Substitutions in a nanobody directed at a C2 domain

The target is a C2 domain-containing protein from an even-toed ungulate (Artiodactyla), of which the sequence below may be a single domain. The binder is a 118-residue nanobody, numbered sequentially rather than by an antibody scheme.

Target: MELERKRRGEKFADKKPKVQLAISYKDAKLTILVKHMKNIHLPDGSAPSAHVEFYLLPYPSEARRRKTKSVPKCTDPTYNEIVVYDEVTELQGHVLMLIVKSKTTFVGAINIQLCSVTLNEEKWYPLGNSII

Starting design: QVQLVESGGGLVQAGGSLRLSCAASRSTISSYFMGWYRQAPGKQRELVADIDIRGITIYADSVKGRFTIARDNAKNTAYLQMNSLKPEDTAVYYCNAIRIAGGYENLWGQGTQVTVSS

Backbone model:
């Protein structure tokens, strides 16, 4: 009984929505590889047709939004897609806002402080319930 | 440019096993995220398994517990061990390698046919 509760607790924690990224930075170019997401759902619990939107803050151009393609009706989508920001002369003080949507419906978000990122490694980031 | 060559496909009875290999040439795989994908006739290519540079794995739900992805950086090869094969596993299997360090690359092998007879 305790083993089953512990295993279920571990499985429940593994059901948290998350996104797998790898981030590269070289020659003032910031590259974000969006690989996979897991356990993403619409507010009603159904499978979203999700895409990922990015905003880099601060960024000198008004065209600061990037987005991925949408993957239809999938709770564990694969993207393997990059988005790129040029003219990023330093990482210090930059925040990458990541917002998952299904059409216009919010699915999840996270803000990433770029100076704290381990570059060129895949990492799972938890998706929160609100944009900050 | 890195080249990926798959091998190990073929015809097998349901319940059987196959081991796919993806050998890389002209560069090491140590900095690449390696993956296996499959495409059945009339369907979209789908993820089967993925392994990152640290050895962390992801599996599609349909293959979890039956398939195992591995990498051997010393042999410059990624593997897919496929056990308890089912007819619905019939597809062309593709090796994928992705690198973002020092420039983005997304590379595919030519594919190897896996056919599971009932």
């Amino acid at each position: 009984m305790e083993l089953e509760r512990k295993r279920r607790g571990e499985k429940f924690a593994d059901k948290k929505p998350k996104v797998q990224l790898a981030i590269s930075y070289k020659d003032a170019k910031l590259t974000i590889l969006v690989k996979h997401m897991k356990n993403i759902h619409l507010p009603d619990g159904s499978a979203p047709s999700a895409h990922v939107e990015f905003y880099l803050l601060p960024y000198p151009s008004e065209a600061r939004r990037r987005k991925t393609k949408s993957v239809p009706k999938c709770t564990d989508p694969t993207y393997n897609e990059i988005v790129v920001y040029d003219e990023v002369t330093e990482l210090q003080g930059h925040v990458l806002m990541l917002i998952v949507k299904s059409k216009t419906t919010f699915v999840g978000a996270i803000n990433i402080q770029l100076c704290s990122v381990t570059l060129n490694e895949e990492k799972w980031y938890p998706l929160g319930n609100s944009i900050i | 440019q890195v080249q990926l060559v798959e091998s190990g496909g073929g015809l097998v009875q349901a319940g059987g096993s196959l081991r796919l290999s993806c050998a890389a040439s002209r560069s090491t795989i140590s900095s690449y995220f390696m993956g296996w994908y499959r495409q059945a006739p009339g369907k979209q290519r789908e993820l089967v398994a993925d392994i990152d540079i640290r050895g962390i794995t992801i599996y599609a739900d349909s293959v979890k517990g039956r398939f195992t992805i591995a990498r051997d950086n010393a042999k410059n090869t990624a593997y897919l061990q496929m056990n308890s094969l089912k007819p619905e596993d019939t597809a062309v299997y593709y090796c994928n390698a992705i690198r973002i360090a020092g420039g983005y690359e997304n590379l595919w092998g030519q594919g190897t046919q896996v056919t599971v007879s009932s």

The site spans a face of target strands carrying Gln20, Ala22, Leu33, Lys35, His36, Asn80, Ile82 and Trp124, beside a loop running from Thr118 to Glu122. Every complex described here is a computed model, and every binding outcome is a prediction rather than a measurement. Each variant is compared with the current lead, initially the starting design.

(1) With F33L and I100P, the modelled interface deteriorates sharply, and no reliable binding orientation emerges. The binder's Phe33, in CDR1, rests against target Ala22, Leu33 and Glu122, while its CDR3 Ile100 fits against target residues 22–24 and Leu33 and makes a backbone hydrogen bond with Ser24. Leucine offers less surface and proline lacks an amide hydrogen, so either could be responsible.

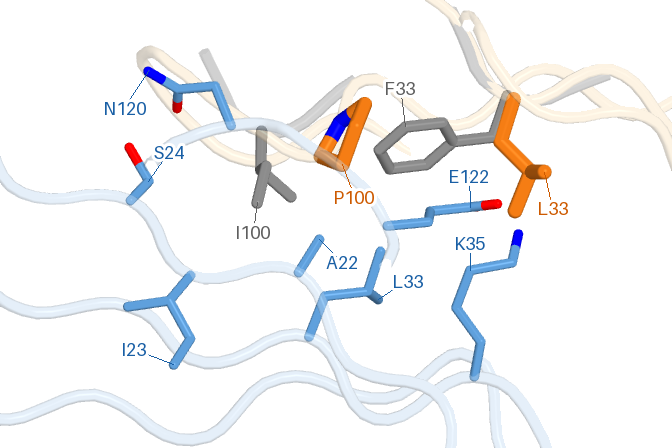
F33L and I100P overlaid on the earlier pose near target Ala22, Ser24 and Leu33, with old side chains gray, new ones orange and target residues blue. Here and below, any dashes link polar atoms that lie close in one sampled model; a bond that most other predictions lack is treated as absent in the text.

(2) Combining F33Y with I58S improves the modelled interface, and this variant becomes the current lead. Tyr33 keeps a ring against target Ala22 and Glu122 and adds a hydrogen bond to the Asn120 backbone. In CDR2, Ser58 gives up the isoleucine's contact with target His36 but stays against Trp124, hydrogen-bonding to it and to Gln20. Binder Asp52 and Tyr59 also gain hydrogen bonds, while Ile100 loses some packing. Both new hydroxyls plausibly help.

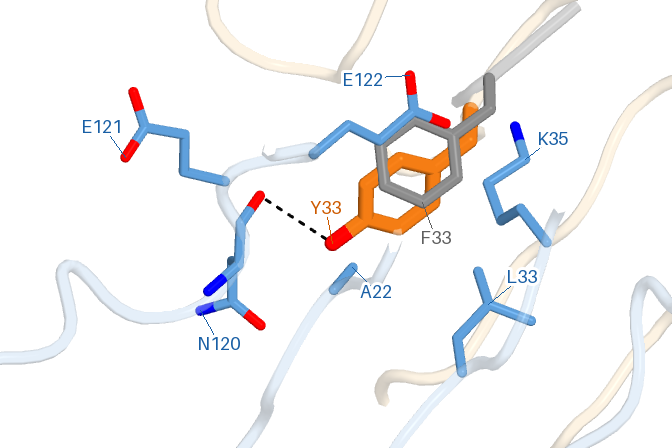
F33Y near target Ala22, Leu33, Asn120 and Glu122.

(3) The CDR2 substitutions I53V and R54K improve the modelled interface and are carried forward. Position 53 only grazes target Asn120 with either side chain. Arg54 merely brushes target Thr118 and Leu119, whereas Lys54 hydrogen-bonds to the Leu119 backbone. That bond is the likelier explanation, although it is not tested alone.

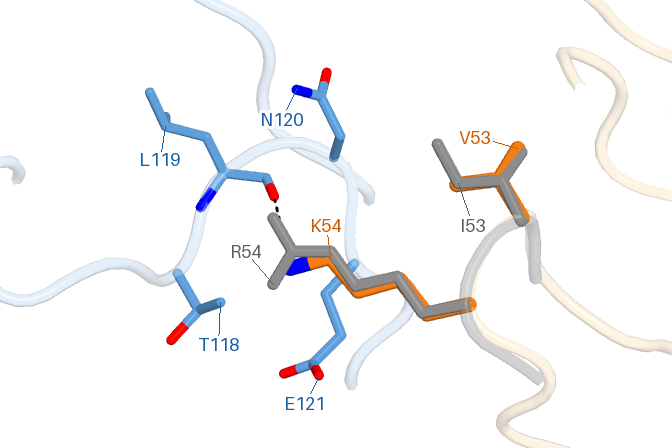
R54K and I53V near target Thr118, Leu119 and Asn120.

(4) Y33W with D50F causes a large deterioration of the modelled interface, leaving no dependable pose. In the current lead, CDR2 Asp50 forms a salt bridge with target Lys35 and a hydrogen bond with Gln20, neither of which phenylalanine can reproduce. Tryptophan may also fit poorly where Tyr33 reaches the target loop.

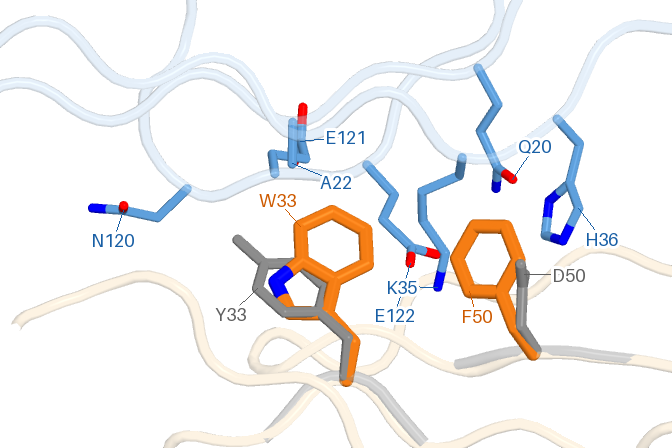
Y33W and D50F overlaid on the earlier pose near target Gln20, Lys35 and Asn120.

(5) When I51R accompanies K54Y, the modelled interface deteriorates greatly and the binder cannot be placed with confidence. Its Ile51 has only a glancing contact with target Glu122, so arginine may instead disturb the packing of CDR2 itself. Tyr54 replaces the flexible amine that bonds to the target's Leu119 backbone.

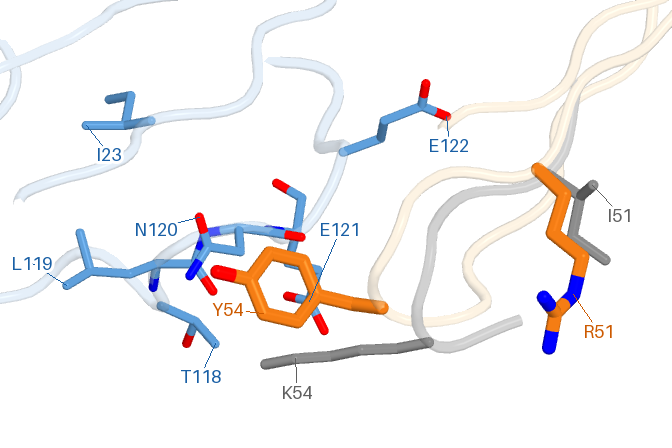
K54Y and I51R overlaid on the earlier pose near target Leu119 and Glu122.

(6) D50N and I56V make the modelled interface deteriorate severely, with no trustworthy complex. Asparagine relieves the proximity of binder Asp50 to the like-charged target Glu122, but cannot form the salt bridge with Lys35. Valine shortens the CDR2 side chain lying against target Glu121. The lost charge pair is a plausible cause.

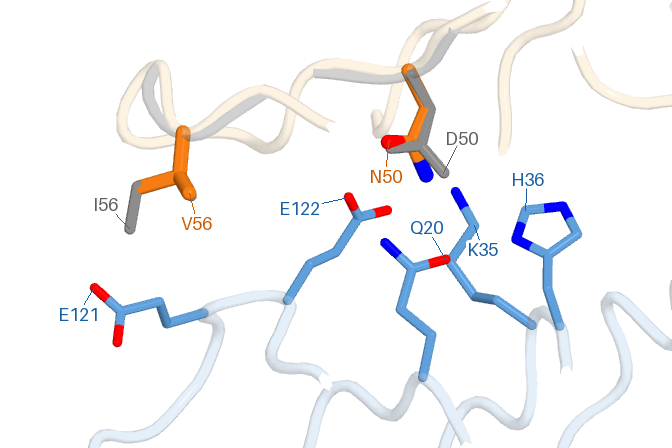
D50N and I56V overlaid on the earlier pose near target Gln20, Lys35 and Glu121.

(7) Under I51T and Y104E, the modelled interface deteriorates markedly and the binder adopts a different pose. Its CDR3 Tyr104 had covered target Ile82 and hydrogen-bonded to the Asn80 backbone. Glu104 instead meets target Tyr55 and Lys101, close to the like-charged Glu53, while Thr51 makes no persistent contact. A carboxylate probably suits the hydrophobic Ile82 poorly, though Thr51 may share the blame.

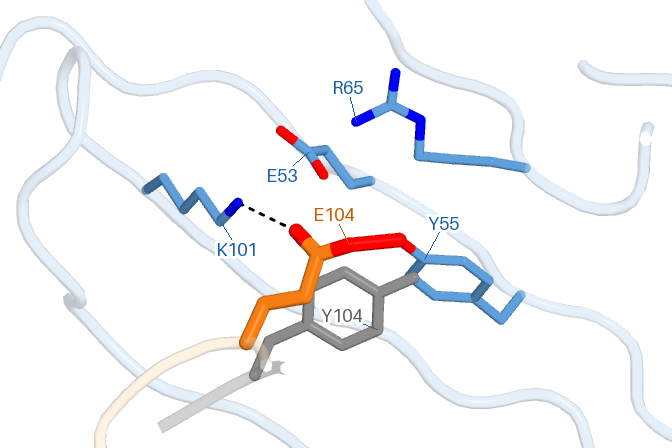
Y104E near target Glu53, Tyr55 and Lys101, with the old binder overlaid on the new pose.

(8) Introducing Y33H and N106H produces a steep deterioration of the modelled interface, and the pose becomes uncertain. Both replaced residues hydrogen-bond to the target backbone, Tyr33 at Asn120 and CDR3 Asn106 at Asn80. Histidine can form such bonds, but perhaps not with the required reach or geometry.

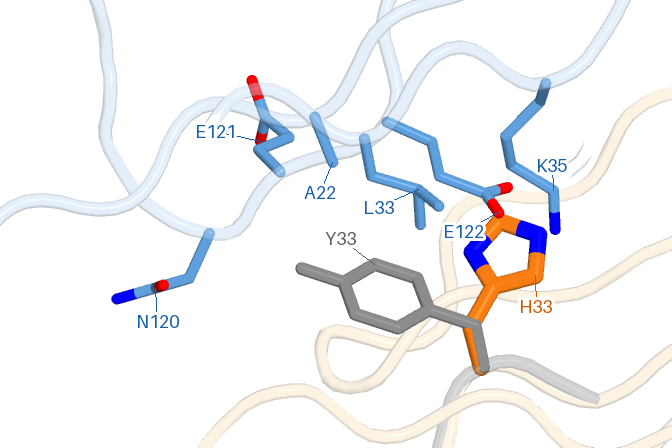
Y33H overlaid on the earlier pose near target Ala22, Leu33 and Asn120.

(9) With Y33F and D52T, the modelled interface deteriorates substantially. Phe33 still packs extensively and Thr52 still touches target Glu122, but their predecessors' hydrogen bonds to the Asn120 and Glu122 backbone disappear. The binder also loses the salt bridge at Asp50, the hydrogen bond at Lys54 and the packing at Ile56. These polar contacts appear to depend on one another.

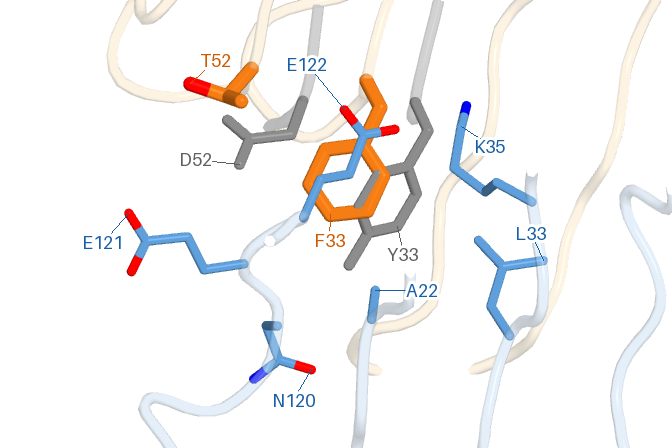
Y33F and D52T near target Lys35, Asn120 and Glu122.

(10) The pair D50Y and D52R deteriorates the modelled interface drastically, yielding no convincing pose. Arginine might seem suited to target Glu121 and Glu122, yet binder Asp52 bonds to the backbone of Glu122, probably as an acceptor, a role arginine cannot fill. Tyr50 also removes the charge partner of target Lys35.

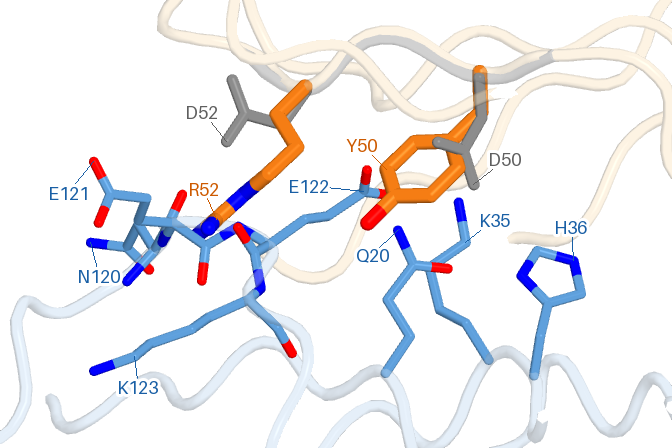
D50Y and D52R overlaid on the earlier pose near target Lys35, Glu121 and Glu122.

(11) I51N together with I98W leaves the modelled interface heavily deteriorated and the binder without a secure placement. In CDR3, Ile98 sits against target Leu33 and Asn80, where an indole may be too bulky. Position 51 hardly meets the target, so contacts say little about the asparagine's share.

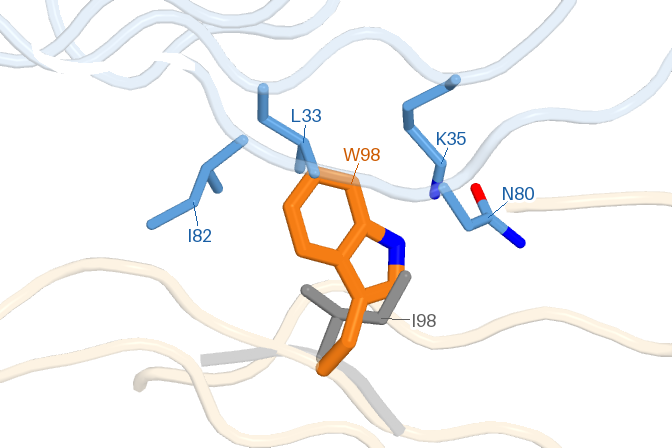
I98W overlaid on the earlier pose near target Leu33 and Asn80.

(12) For D50N and D52E, the deterioration of the modelled interface is again large, with no reliable pose. Asn50 forfeits the salt bridge to target Lys35. Glu52 keeps its charge, but an extra methylene may displace the carboxylate from the target's Glu122 backbone.

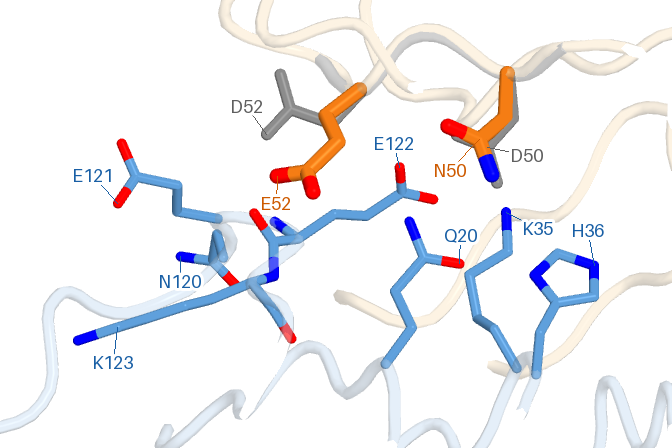
D50N and D52E overlaid on the earlier pose near target Lys35 and Glu122.

(13) S31D and Y104F improve the modelled interface, and both enter the current lead. CDR1 position 31 has no lasting target contact before or after. Phe104 remains against target Ile82 but loses the tyrosine's hydrogen bond to Asn80. That bond is apparently dispensable, but the contacts do not explain the gain.

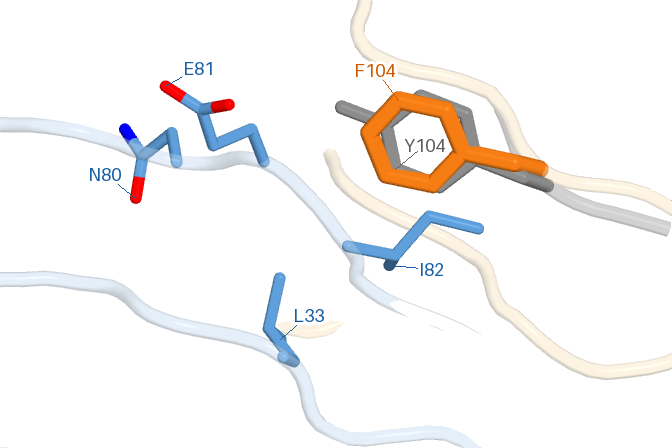
Y104F near target Asn80 and Ile82.

(14) On substituting Y33S and F104D, the modelled interface deteriorates profoundly and no credible pose remains. Serine keeps a hydroxyl but probably cannot span the distance to target Asn120 or cover Ala22 and Leu33. Asp104 replaces the ring on target Ile82 with a charge, as Glu104 did in variant 7.

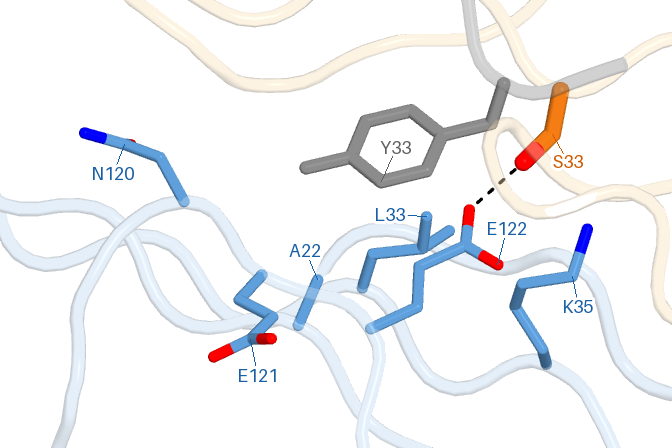
Y33S overlaid on the earlier pose near target Ala22, Leu33 and Asn120.

(15) D52N with F104Y brings a major deterioration of the modelled interface, without a well-defined pose. Tyrosine was accommodated against target Ile82 in earlier leads, so suspicion falls mainly on Asn52. Its amide may be a poorer partner than a carboxylate for the target's Glu122 backbone.

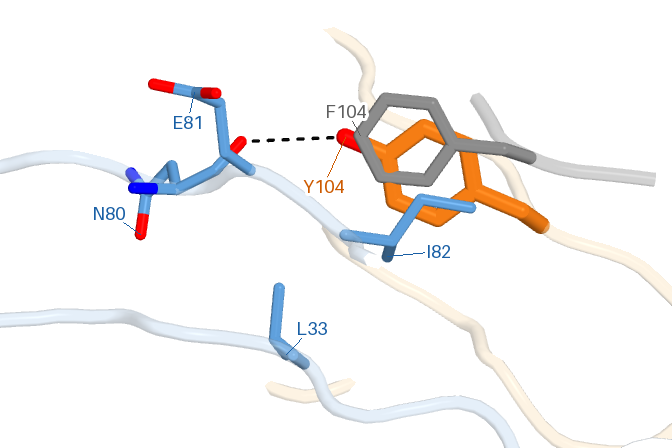
F104Y overlaid on the earlier pose near target Asn80 and Ile82.

The best design overall is variant 13, carrying S31D, F33Y, I53V, R54K, I58S and Y104F. Its interface is modelled with confidence and is predicted to be far better than that of the starting design.

Final design: QVQLVESGGGLVQAGGSLRLSCAASRSTISDYYMGWYRQAPGKQRELVADIDVKGITSYADSVKGRFTIARDNAKNTAYLQMNSLKPEDTAVYYCNAIRIAGGFENLWGQGTQVTVSS

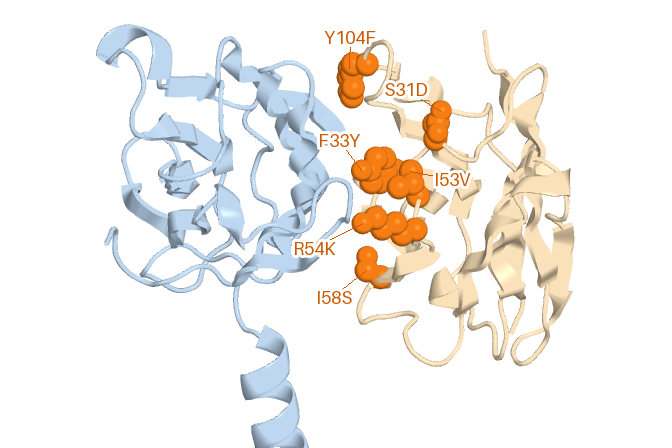
The final complex, with the target pale blue, the binder pale orange and side chains that differ from the start shown as orange spheres.

Because all substitutions were paired, individual preferences remain inferences. The predictions favor a binder that hydrogen-bonds to the backbone of the target loop, with Tyr33 reaching Asn120, Asp52 reaching Glu122 and Lys54 reaching Leu119. Beside these, they favor aspartate at binder position 50 for target Lys35 and Gln20, and a small hydroxyl side chain at 58 near Gln20 and Trp124. In CDR3, they favor isoleucines at 98 and 100 against target Leu33, and an aromatic ring at 104 over Ile82. The changes to avoid, on this computed evidence, are replacing either aspartate at 50 or 52, even conservatively, exchanging Tyr33, putting a polar residue at 51 or an acid at 104, and placing tryptophan at 98 or proline at 100.